# Designing a minibinder for a glycerophosphodiester phosphodiesterase

The target is a bacterial glycerophosphodiester phosphodiesterase.

Target sequence: MSTSSQPGQSKPLNFAHRGGRRWAPENTLSAFRKSVELGVDGIELDIHKCKSGELVVIHDDTVDRTTGGTGRVKDMTWDELSKLDAGSWYDKQFAGEKLPLLKEVLDLVNGKLTINVEIKNCPTLYAGIEDDLLAMLEKYPYPERIVISSFDHEVIHSIAGKSKKYKLALLGDSIIHDLPGYAKKVGAQCWNPDFDCVRPDSMKVAHDGGLEVNTWTVNKLEDWQHAKDLHVDTIITDDPEGLKTFLTDTATK

Starting binder sequence: EDAEDILLRRGKETAERAGLDEEAYFQMTHLGEFRDRRDRRRVRQNPTLQELLEALRAVRRARAQ

In silico complex, binder last:
């Protein structure tokens, strides 16, 4: 996708949540490669900063759920993290899968899809992670295909003061009073709500304020239809293949 | 058929009897989370599913060693 969506489009964009958990272990190169091959509109992924300073792609601040290891990412070096099996927890066919560095995902995608990078500053705060991310992204020649999102709106505000190159998104699970005014003060262009917050009134408020609405995590057919009927701009889903079929079928019927 | 395959097959049978649809079962066995709190409750209230899930996780963790 060479351009970002405009607010209120009738056909939402299809984003693979953590690379598409329906087809591969989350936040792995296998998941992202499949997303590229399928031709989804974008991927969503999560970053943490490890002890030795690398930006590691993983959802939890510990390795326990999605690897064979134990411990907090912040307390482990890349040497330690790079040895972990990140696939066997999901299915034996992925035994030997690794945790990726963000750099490896950027190289794999190479501008073919939009990448929504979630900074995971809650509950573990990674001081300076936004500077590390921005330094890495300066070398990526497709800034228009980067969205930076976080539940930590302070880090989003920090980035807004340092760069105007990237779309910035407010993650949350609350209805926010005066959302457009809030987003303007933070410096964000996107509202990325939990699907539970997506209603006719909240969509009207967001779109009247010029915000894109990118909702997560939407996995059921009836919820895809509801999101489409409400004109969400992006659906973030664990089943991007199913969503692609749904959007194709409902465009022609 | 190895232990992982057996646990997945038997777990699916038990999950169906407990009222989990195919998507909820996939979430249980591959995502470690549920969107629908009713599915979370169904699993928490079913000791057999909890035992199957614990066994599945143990087999997978042993493979990761």
């Amino acid at each position: 996708m060479s351009t970002s969506s405009q607010p209120g489009q009738s056909k939402p964009l299809n984003f693979a949540h953590r690379g598409g958990r329906r087809w591969a272990p989350e936040n792995t190169l296998s998941a992202f490669r499949k997303s590229v091959e399928l031709g989804v509109d974008g991927i969503e992924l999560d970053i943490h900063k490890c002890k030795s300073g690398e930006l590691v792609v993983i959802h939890d601040d510990t390795v326990d759920r999605t690897t064979g290891g134990t411990g907090r990412v912040k307390d482990m070096t890349w040497d330690e993290l790079s040895k972990l099996d990140a696939g066997s927890w999901y299915d034996k066919q992925f035994a030997g899968e690794k945790l990726p560095l963000l750099k490896e995902v950027l190289d794999l995608v190479n501008g073919k899809l939009t990448i929504n990078v979630e900074i995971k500053n809650c509950p573990t705060l990674y001081a300076g992670i936004e500077d590390d991310l921005l330094a890495m992204l300066e070398k990526y020649p497709y800034p228009e295909r980067i969205v930076i999102s976080s539940f930590d709106h302070e880090v989003i505000h920090s980035i807004a003061g340092k760069s105007k190159k990237y779309k910035l998104a407010l993650l949350g699970d609350s209805i926010i009073h005066d959302l457009p005014g809030y987003a303007k003060k933070v410096g964000a262009q996107c509202w990325n709500p939990d699907f539970d917050c997506v209603r006719p009134d909240s969509m009207k408020v967001a779109h009247d304020g010029g915000l894109e609405v990118n909702t997560w995590t939407v996995n059921k057919l009836e919820d895809w239809q509801h999101a489409k009927d409400l004109h969400v701009d992006t659906i973030i889903t664990d089943d991007p293949e199913g969503l692609k079929t749904f959007l194709t079928d409902t465009a022609t019927k | 058929e190895d232990a992982e395959d057996i646990l997945l097959r038997r777990g699916k049978e038990t999950a169906e009897r407990a009222g989990l649809d195919e998507e909820a079962y996939f979430q249980m066995t591959h995502l470690g989370e549920f969107r629908d709190r009713r599915d979370r409750r169904r699993v928490r209230q079913n000791p057999t599913l909890q035992e199957l899930l614990e066994a599945l996780r143990a087999v997978r963790r042993a493979r990761a060693q």

All structures and binding effects described here are computed predictions, not measurements.

## The central loop

Problem: Consider E33P/R35Y, in a binder loop where Glu33 forms salt bridges with target Arg18 and Arg21, and Arg35 with target Asp194. Does it raise, lower or preserve predicted binding?

Solution: It lowers predicted binding sharply, and the starting design remains the template for further mutations. The variant cannot be placed reliably on the target. Lost charge pairing or a proline-stiffened loop may be responsible.

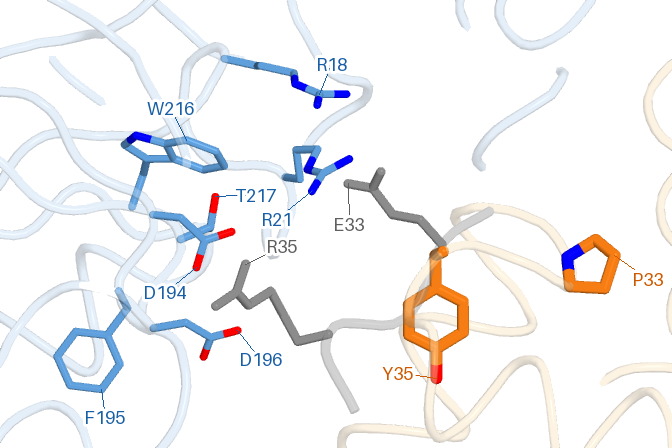
E33P/R35Y overlaid on the template's pose, with old side chains gray, new ones orange and target residues, including Arg18, Arg21 and Asp194, blue. Throughout, dashed lines are the polar contacts of just the one model drawn; a bond that most other predictions lack is treated as absent in the text.

## Around helix 4

Problem: In binder helix 4, Thr48 has no lasting target contact, while Arg61 hydrogen-bonds to target Thr70 and the backbone of Gly68 and Gly69. How does T48E/R61N affect the computed favourability of binding?

Solution: It goes up, and this variant becomes the template. Glu48 stays off the target, Asn61 grazes target Thr67 and Gly68, and binder Arg63 gains contact with target Ala95. These contacts do not readily explain the gain.

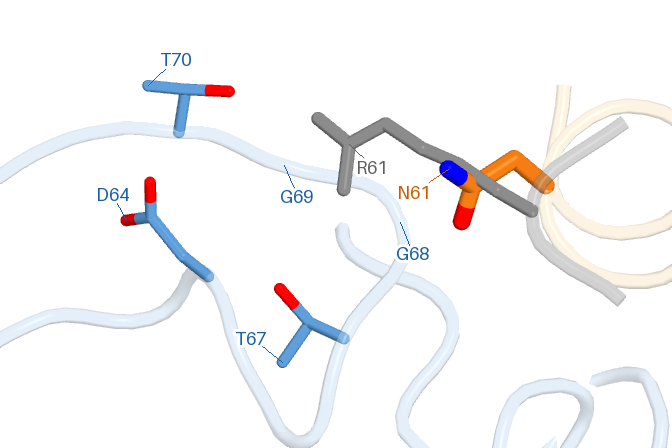
R61N beside target Thr67, Gly68, Gly69 and Thr70.

Problem: Binder Glu4, in helix 1, rests against target Lys92 and bonds to its backbone, near the like-charged Asp91. Binder Ala64, in helix 4, lies against target Asp85. With E4Y/A64H, is the binder predicted to become less sticky?

Solution: Yes, far less sticky, with no dependable modelled arrangement. One or both rings may be too bulky for their sites.

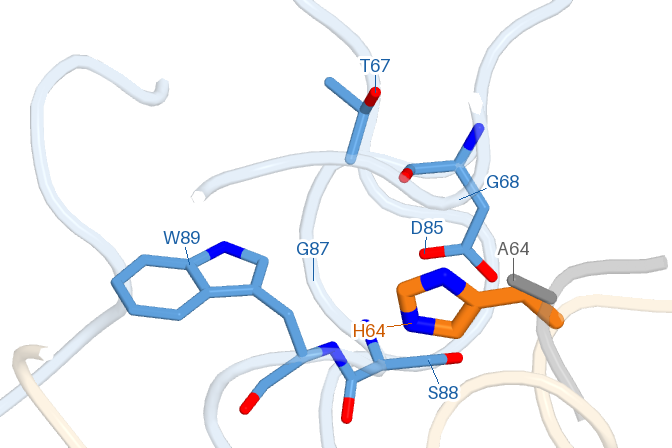
A64H overlaid on the template's pose, near target Asp85, Ser88 and Trp89.

Problem: Consider R63D, which replaces a helix 4 arginine lying against target Ser88, Lys92 and Ala95. Does it raise, lower or preserve predicted binding?

Solution: It roughly preserves it, and the template stays. Asp63 touches only target Lys92, but binder Asp21, Glu22 and Glu23 gain polar contacts with target Lys220, Arg22 and Asn219, respectively. These may offset the lost packing.

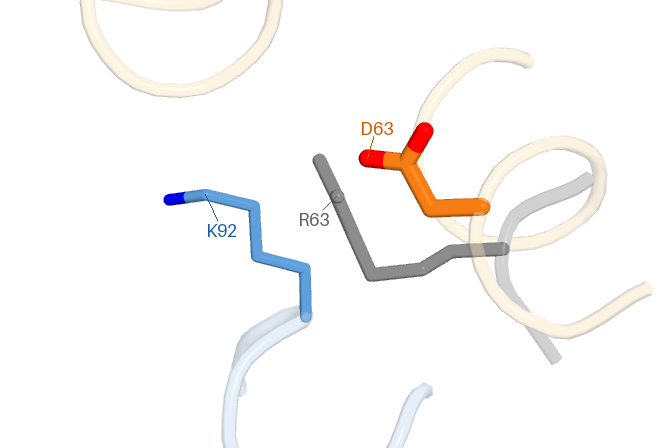
R63D beside target Lys92, with the template overlaid on the new pose.

Problem: Binder Glu48, in helix 4, has no regular partner on the target. How does E48I affect the computed favourability of binding?

Solution: It goes down, so Glu48 is kept. Ile48 has no partner either, leaving the contacts uninformative. A charged side chain here may suit the binder's own surface better than a hydrophobic one.

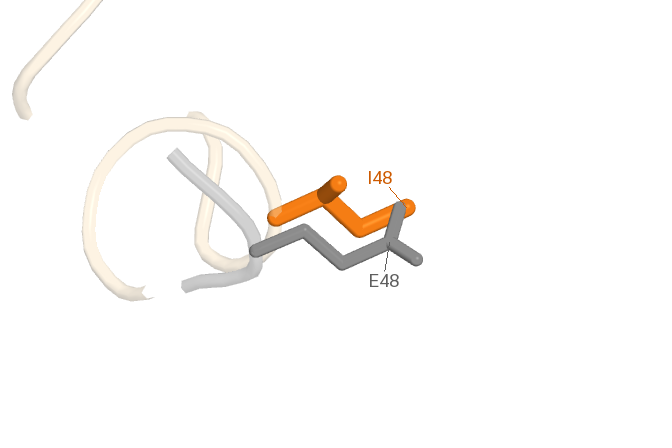
E48I, with no target residue near enough to draw.

Problem: Binder His30, in the central loop, leans on target Tyr90, and binder Ala64 on target Asp85. With H30M/A64K, is the binder expected to become less sticky?

Solution: Yes, much less, and no trustworthy complex emerges from the prediction. Lysine could in principle pair with target Asp85, but crowding there, or losing the ring against Tyr90, may outweigh that attraction.

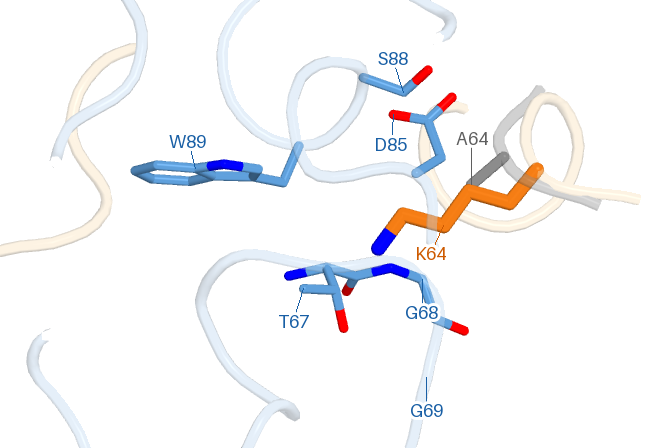
A64K overlaid on the template's pose, near target Gly68, Asp85 and Ser88.

Problem: Consider N61T/Q65H. Binder Asn61 skims target Thr67 and Gly68, and the binder's terminal Gln65 hydrogen-bonds to that glycine's backbone. Does predicted binding rise, fall or hold?

Solution: It falls. Thr61 loses touch with the target, His65 only brushes Gly68, and binder Arg63 leaves target Ser88, although binder Arg35 reaches target Thr217. A looser helix end is a plausible cause.

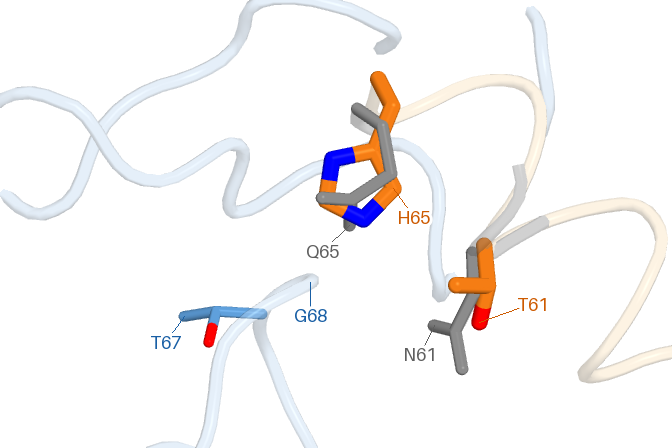
N61T/Q65H beside target Thr67 and Gly68.

Problem: Binder Arg63 lies across target Ser88, Lys92 and Ala95, and binder Ala64 meets target Asp85. How does R63E/A64R affect the modelled favourability of binding?

Solution: It goes down steeply. Arg64 gains a salt bridge to target Asp85, while Glu63 retains only Lys92. Binder Asp5, Arg60 and Gln65 lose contacts with target Lys92, Ser88 and Gly68, respectively. Since R63D is tolerated, the bulk of Arg64 is the likelier culprit, though it is not tested alone.

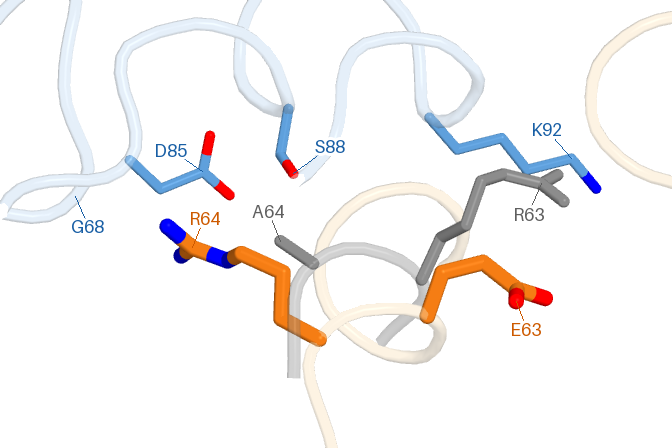
R63E/A64R near target Asp85, Ser88 and Lys92, with the template overlaid on the new pose.

Problem: In binder helix 4, Arg57 hydrogen-bonds to the backbone of target Asp64, Arg65 and Thr67. Binder Arg60 lies along target Ser88, Trp89 and Tyr90, bonding to the aromatic residues' backbone. Is R57K/R60T predicted to make the binder less sticky?

Solution: Yes, far less sticky, and its modelled placement becomes uncertain. Arginine can donate hydrogen bonds to neighbouring backbone carbonyls, which lysine probably does less well and threonine may be too short to reach.

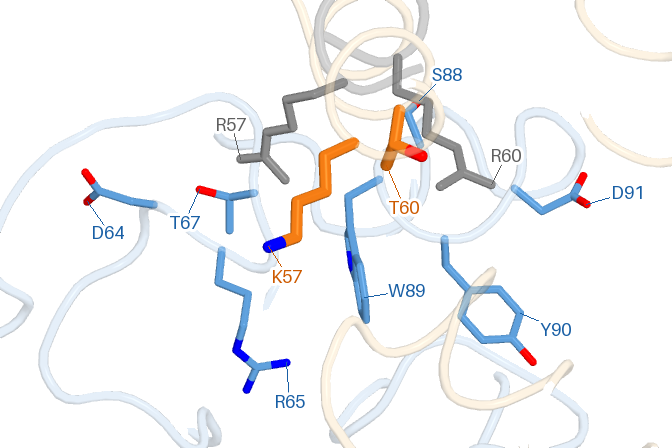
R57K/R60T with target Asp64, Arg65, Thr67, Trp89 and Tyr90.

Problem: Consider A64N/Q65E at the binder's tip, where Ala64 touches target Asp85 and Gln65 bonds to target Gly68. Does it raise, lower or preserve predicted binding?

Solution: It lowers it. Asn64 hydrogen-bonds to target Ser88, but Glu65 disengages and binder Arg60 loses its packing against target Tyr90. Every larger residue tried at position 64 accompanies a decline, suggesting limited room, although each comes with another mutation.

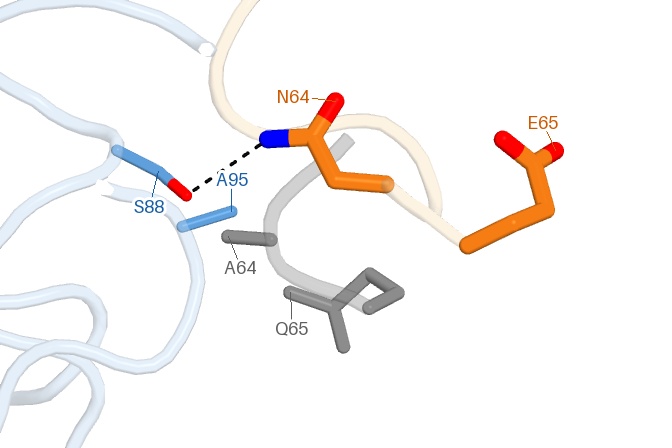
A64N/Q65E near target Ser88 and Ala95, with the template overlaid on the new pose.

## The patch around target Arg21

Problem: Binder Thr14, in helix 1, makes no persistent target contact. Binder Leu31, in the central loop, rests on target Arg21 and bonds through its backbone to target Arg65. How does T14V/L31S affect the computed favourability of binding?

Solution: It goes up, making this the new template. Val14 stays off the target, and Ser31 keeps just the backbone bond. Binder Asp21 and Glu22 gain salt bridges to target Lys220 and Arg22, and binder Glu23 bonds to target Asn219. A smaller residue 31 may let this acidic stretch settle closer, though Val14 could also contribute.

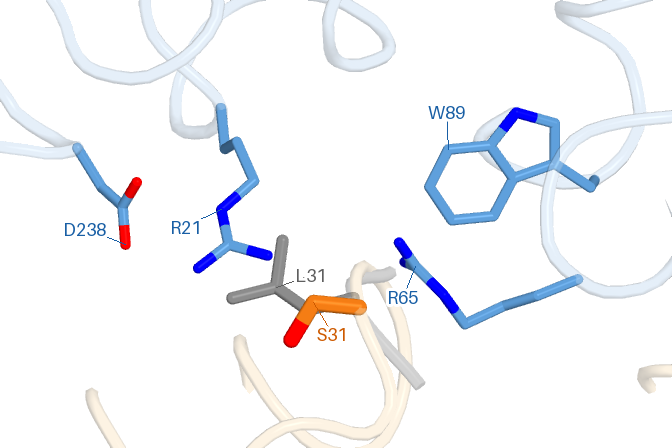
L31S among target Arg21, Arg65, Trp89 and Asp238.

Problem: Near the binder's N-terminus, Asp2 touches target Lys92 and pairs with its charge, while binder Ser31 bonds through its backbone to target Arg65. With D2P/S31L, is the binder predicted to become less sticky?

Solution: Yes, less sticky. Leu31 regains target Arg21, but Pro2 has no stable contact and binder Gln27 loses its hydrogen bond to target Asp238. Both the missing salt bridge and the restored bulk could contribute.

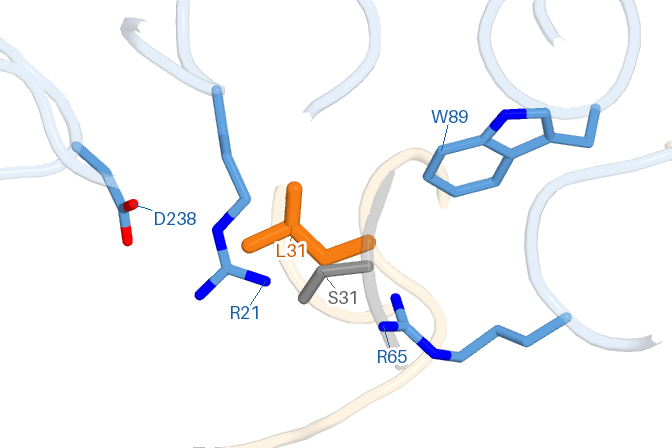
S31L among target Arg21, Arg65, Trp89 and Asp238.

Problem: Consider F26D/H30W. Binder Phe26, in helix 2, nestles against target Arg21, Arg22 and Tyr90, and binder His30 also meets Tyr90. Does predicted binding rise, fall or hold?

Solution: It falls a long way, leaving no reliable docking position. Aspartate complements the arginines' charge but probably cannot replace a broad ring against them. Tryptophan may also crowd the loop.

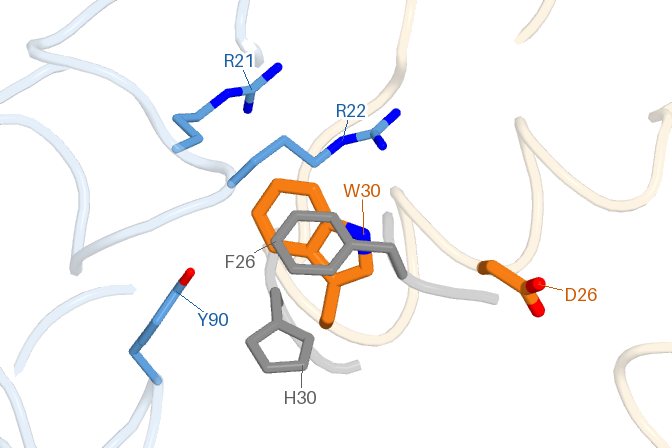
F26D/H30W with target Arg21, Arg22 and Tyr90.

Problem: Binder Ser31 holds target Arg65 through a backbone hydrogen bond. How does S31G affect the modelled favourability of binding?

Solution: It goes up, and Gly31 joins the template. The backbone bond persists, and binder Gln27 and the His30 backbone gain hydrogen bonds to target Arg21. Binder Glu33 loses its salt bridges but also escapes the like charge of target Asp60. Glycine's small size and flexibility probably help the loop fit around target Arg21.

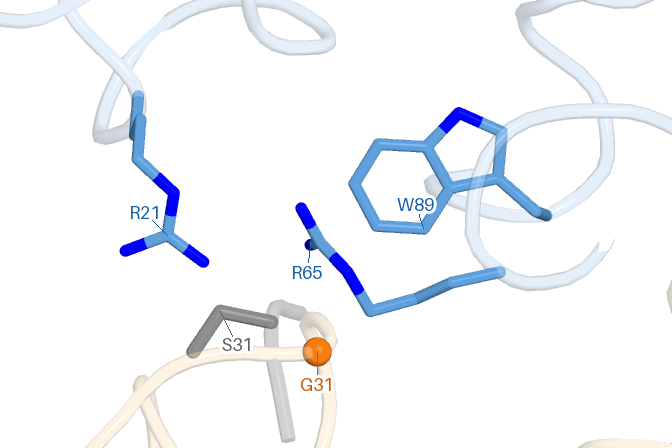
S31G beside target Arg21, Arg65 and Trp89.

## Helix 1 and target Lys92

Problem: Binder Asp5, in helix 1, forms a salt bridge with target Lys92. Binder Arg35 pairs with target Asp194 and Asp196 and bonds to the Trp216 backbone. Is D5G/R35M expected to make the binder less sticky?

Solution: Yes, much less. Neither new residue keeps hold of the target, and binder Glu4 also lets go of Lys92. Removing complementary charges at separate sites probably explains the drop, though their shares are unknown.

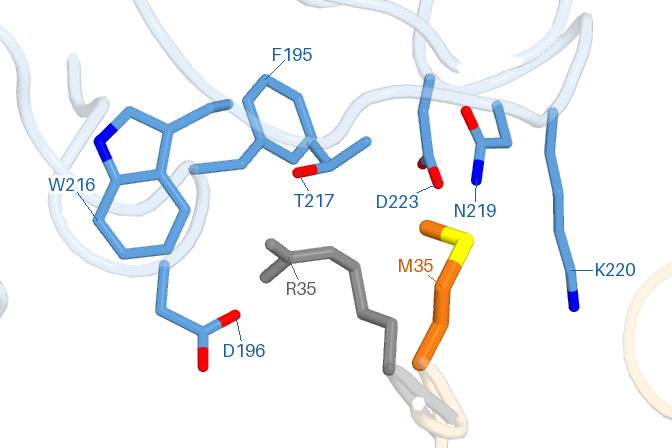
R35M near target Phe195, Asp196, Trp216 and Thr217.

Problem: Consider D5N/Q27F. Binder Asp5 pairs with target Lys92, and binder Gln27, in helix 2, hydrogen-bonds to target Arg21 and Asp238. Does it raise, lower or preserve predicted binding?

Solution: It lowers it greatly. Binder Asn5 and Glu4 lose target Lys92, while Phe27 touches glutamine's former partners without hydrogen bonding. Salt bridges gained by binder Glu23 and Glu33 apparently cannot compensate.

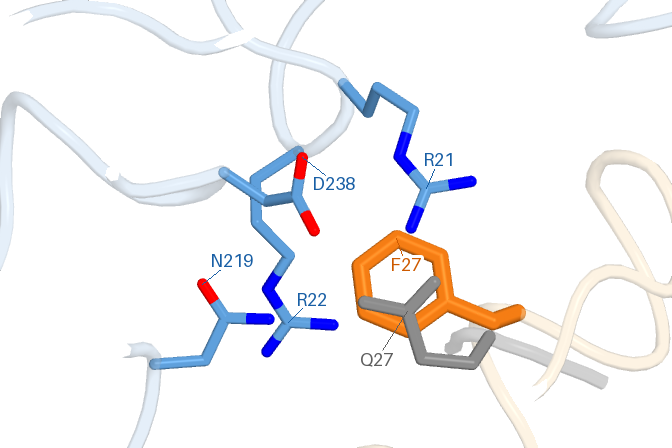
Q27F with target Arg21, Arg22, Asn219 and Asp238.

Problem: D5L alone replaces the binder aspartate paired with target Lys92. How is the computed favourability of binding affected?

Solution: It goes down. Leu5 finds no lasting partner, and binder Glu4 again loses target Lys92. That loss follows every replacement of Asp5, suggesting that its charge keeps the start of the helix in place.

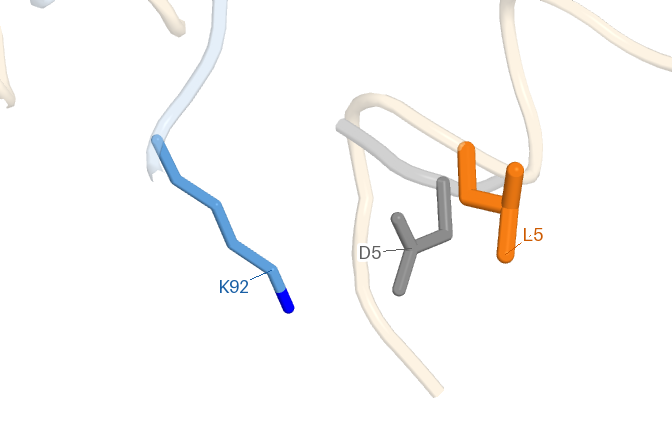
D5L beside target Lys92.

## The whole interface

The best design carries T14V/L31G/T48E/R61N and is predicted to bind far better than the starting one.

Final sequence: EDAEDILLRRGKEVAERAGLDEEAYFQMTHGGEFRDRRDRRRVRQNPELQELLEALRAVRNARAQ

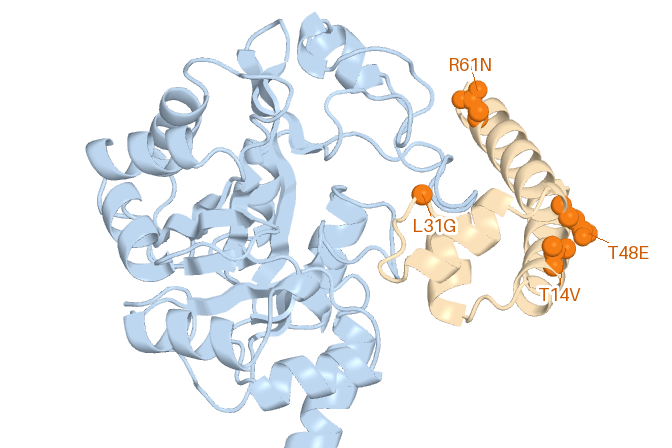
The final complex, with the target pale blue, the binder pale orange and side chains that differ from the start as orange spheres.

The predictions favor acidic binder residues at positions 2 and 5 for target Lys92, and at 21 and 22 for target Lys220 and Arg22, with binder Arg35 facing target Asp194 and Asp196. Around target Arg21, they favor an aromatic ring at binder position 26, a hydrogen-bonding glutamine at 27 and glycine at 31. Binder His30 and Arg60 cover target Tyr90, and a small binder Ala64 fits against target Asp85. Away from the interface, binder position 48 does better with glutamate than isoleucine.

The predictions argue against removing the charge of binder Asp5, adding bulk at 31 or 64, and replacing binder Phe26, Arg35 or Arg60. Among these, only positions 5 and 31 are tested by single mutations, so the rest are inferences from paired changes.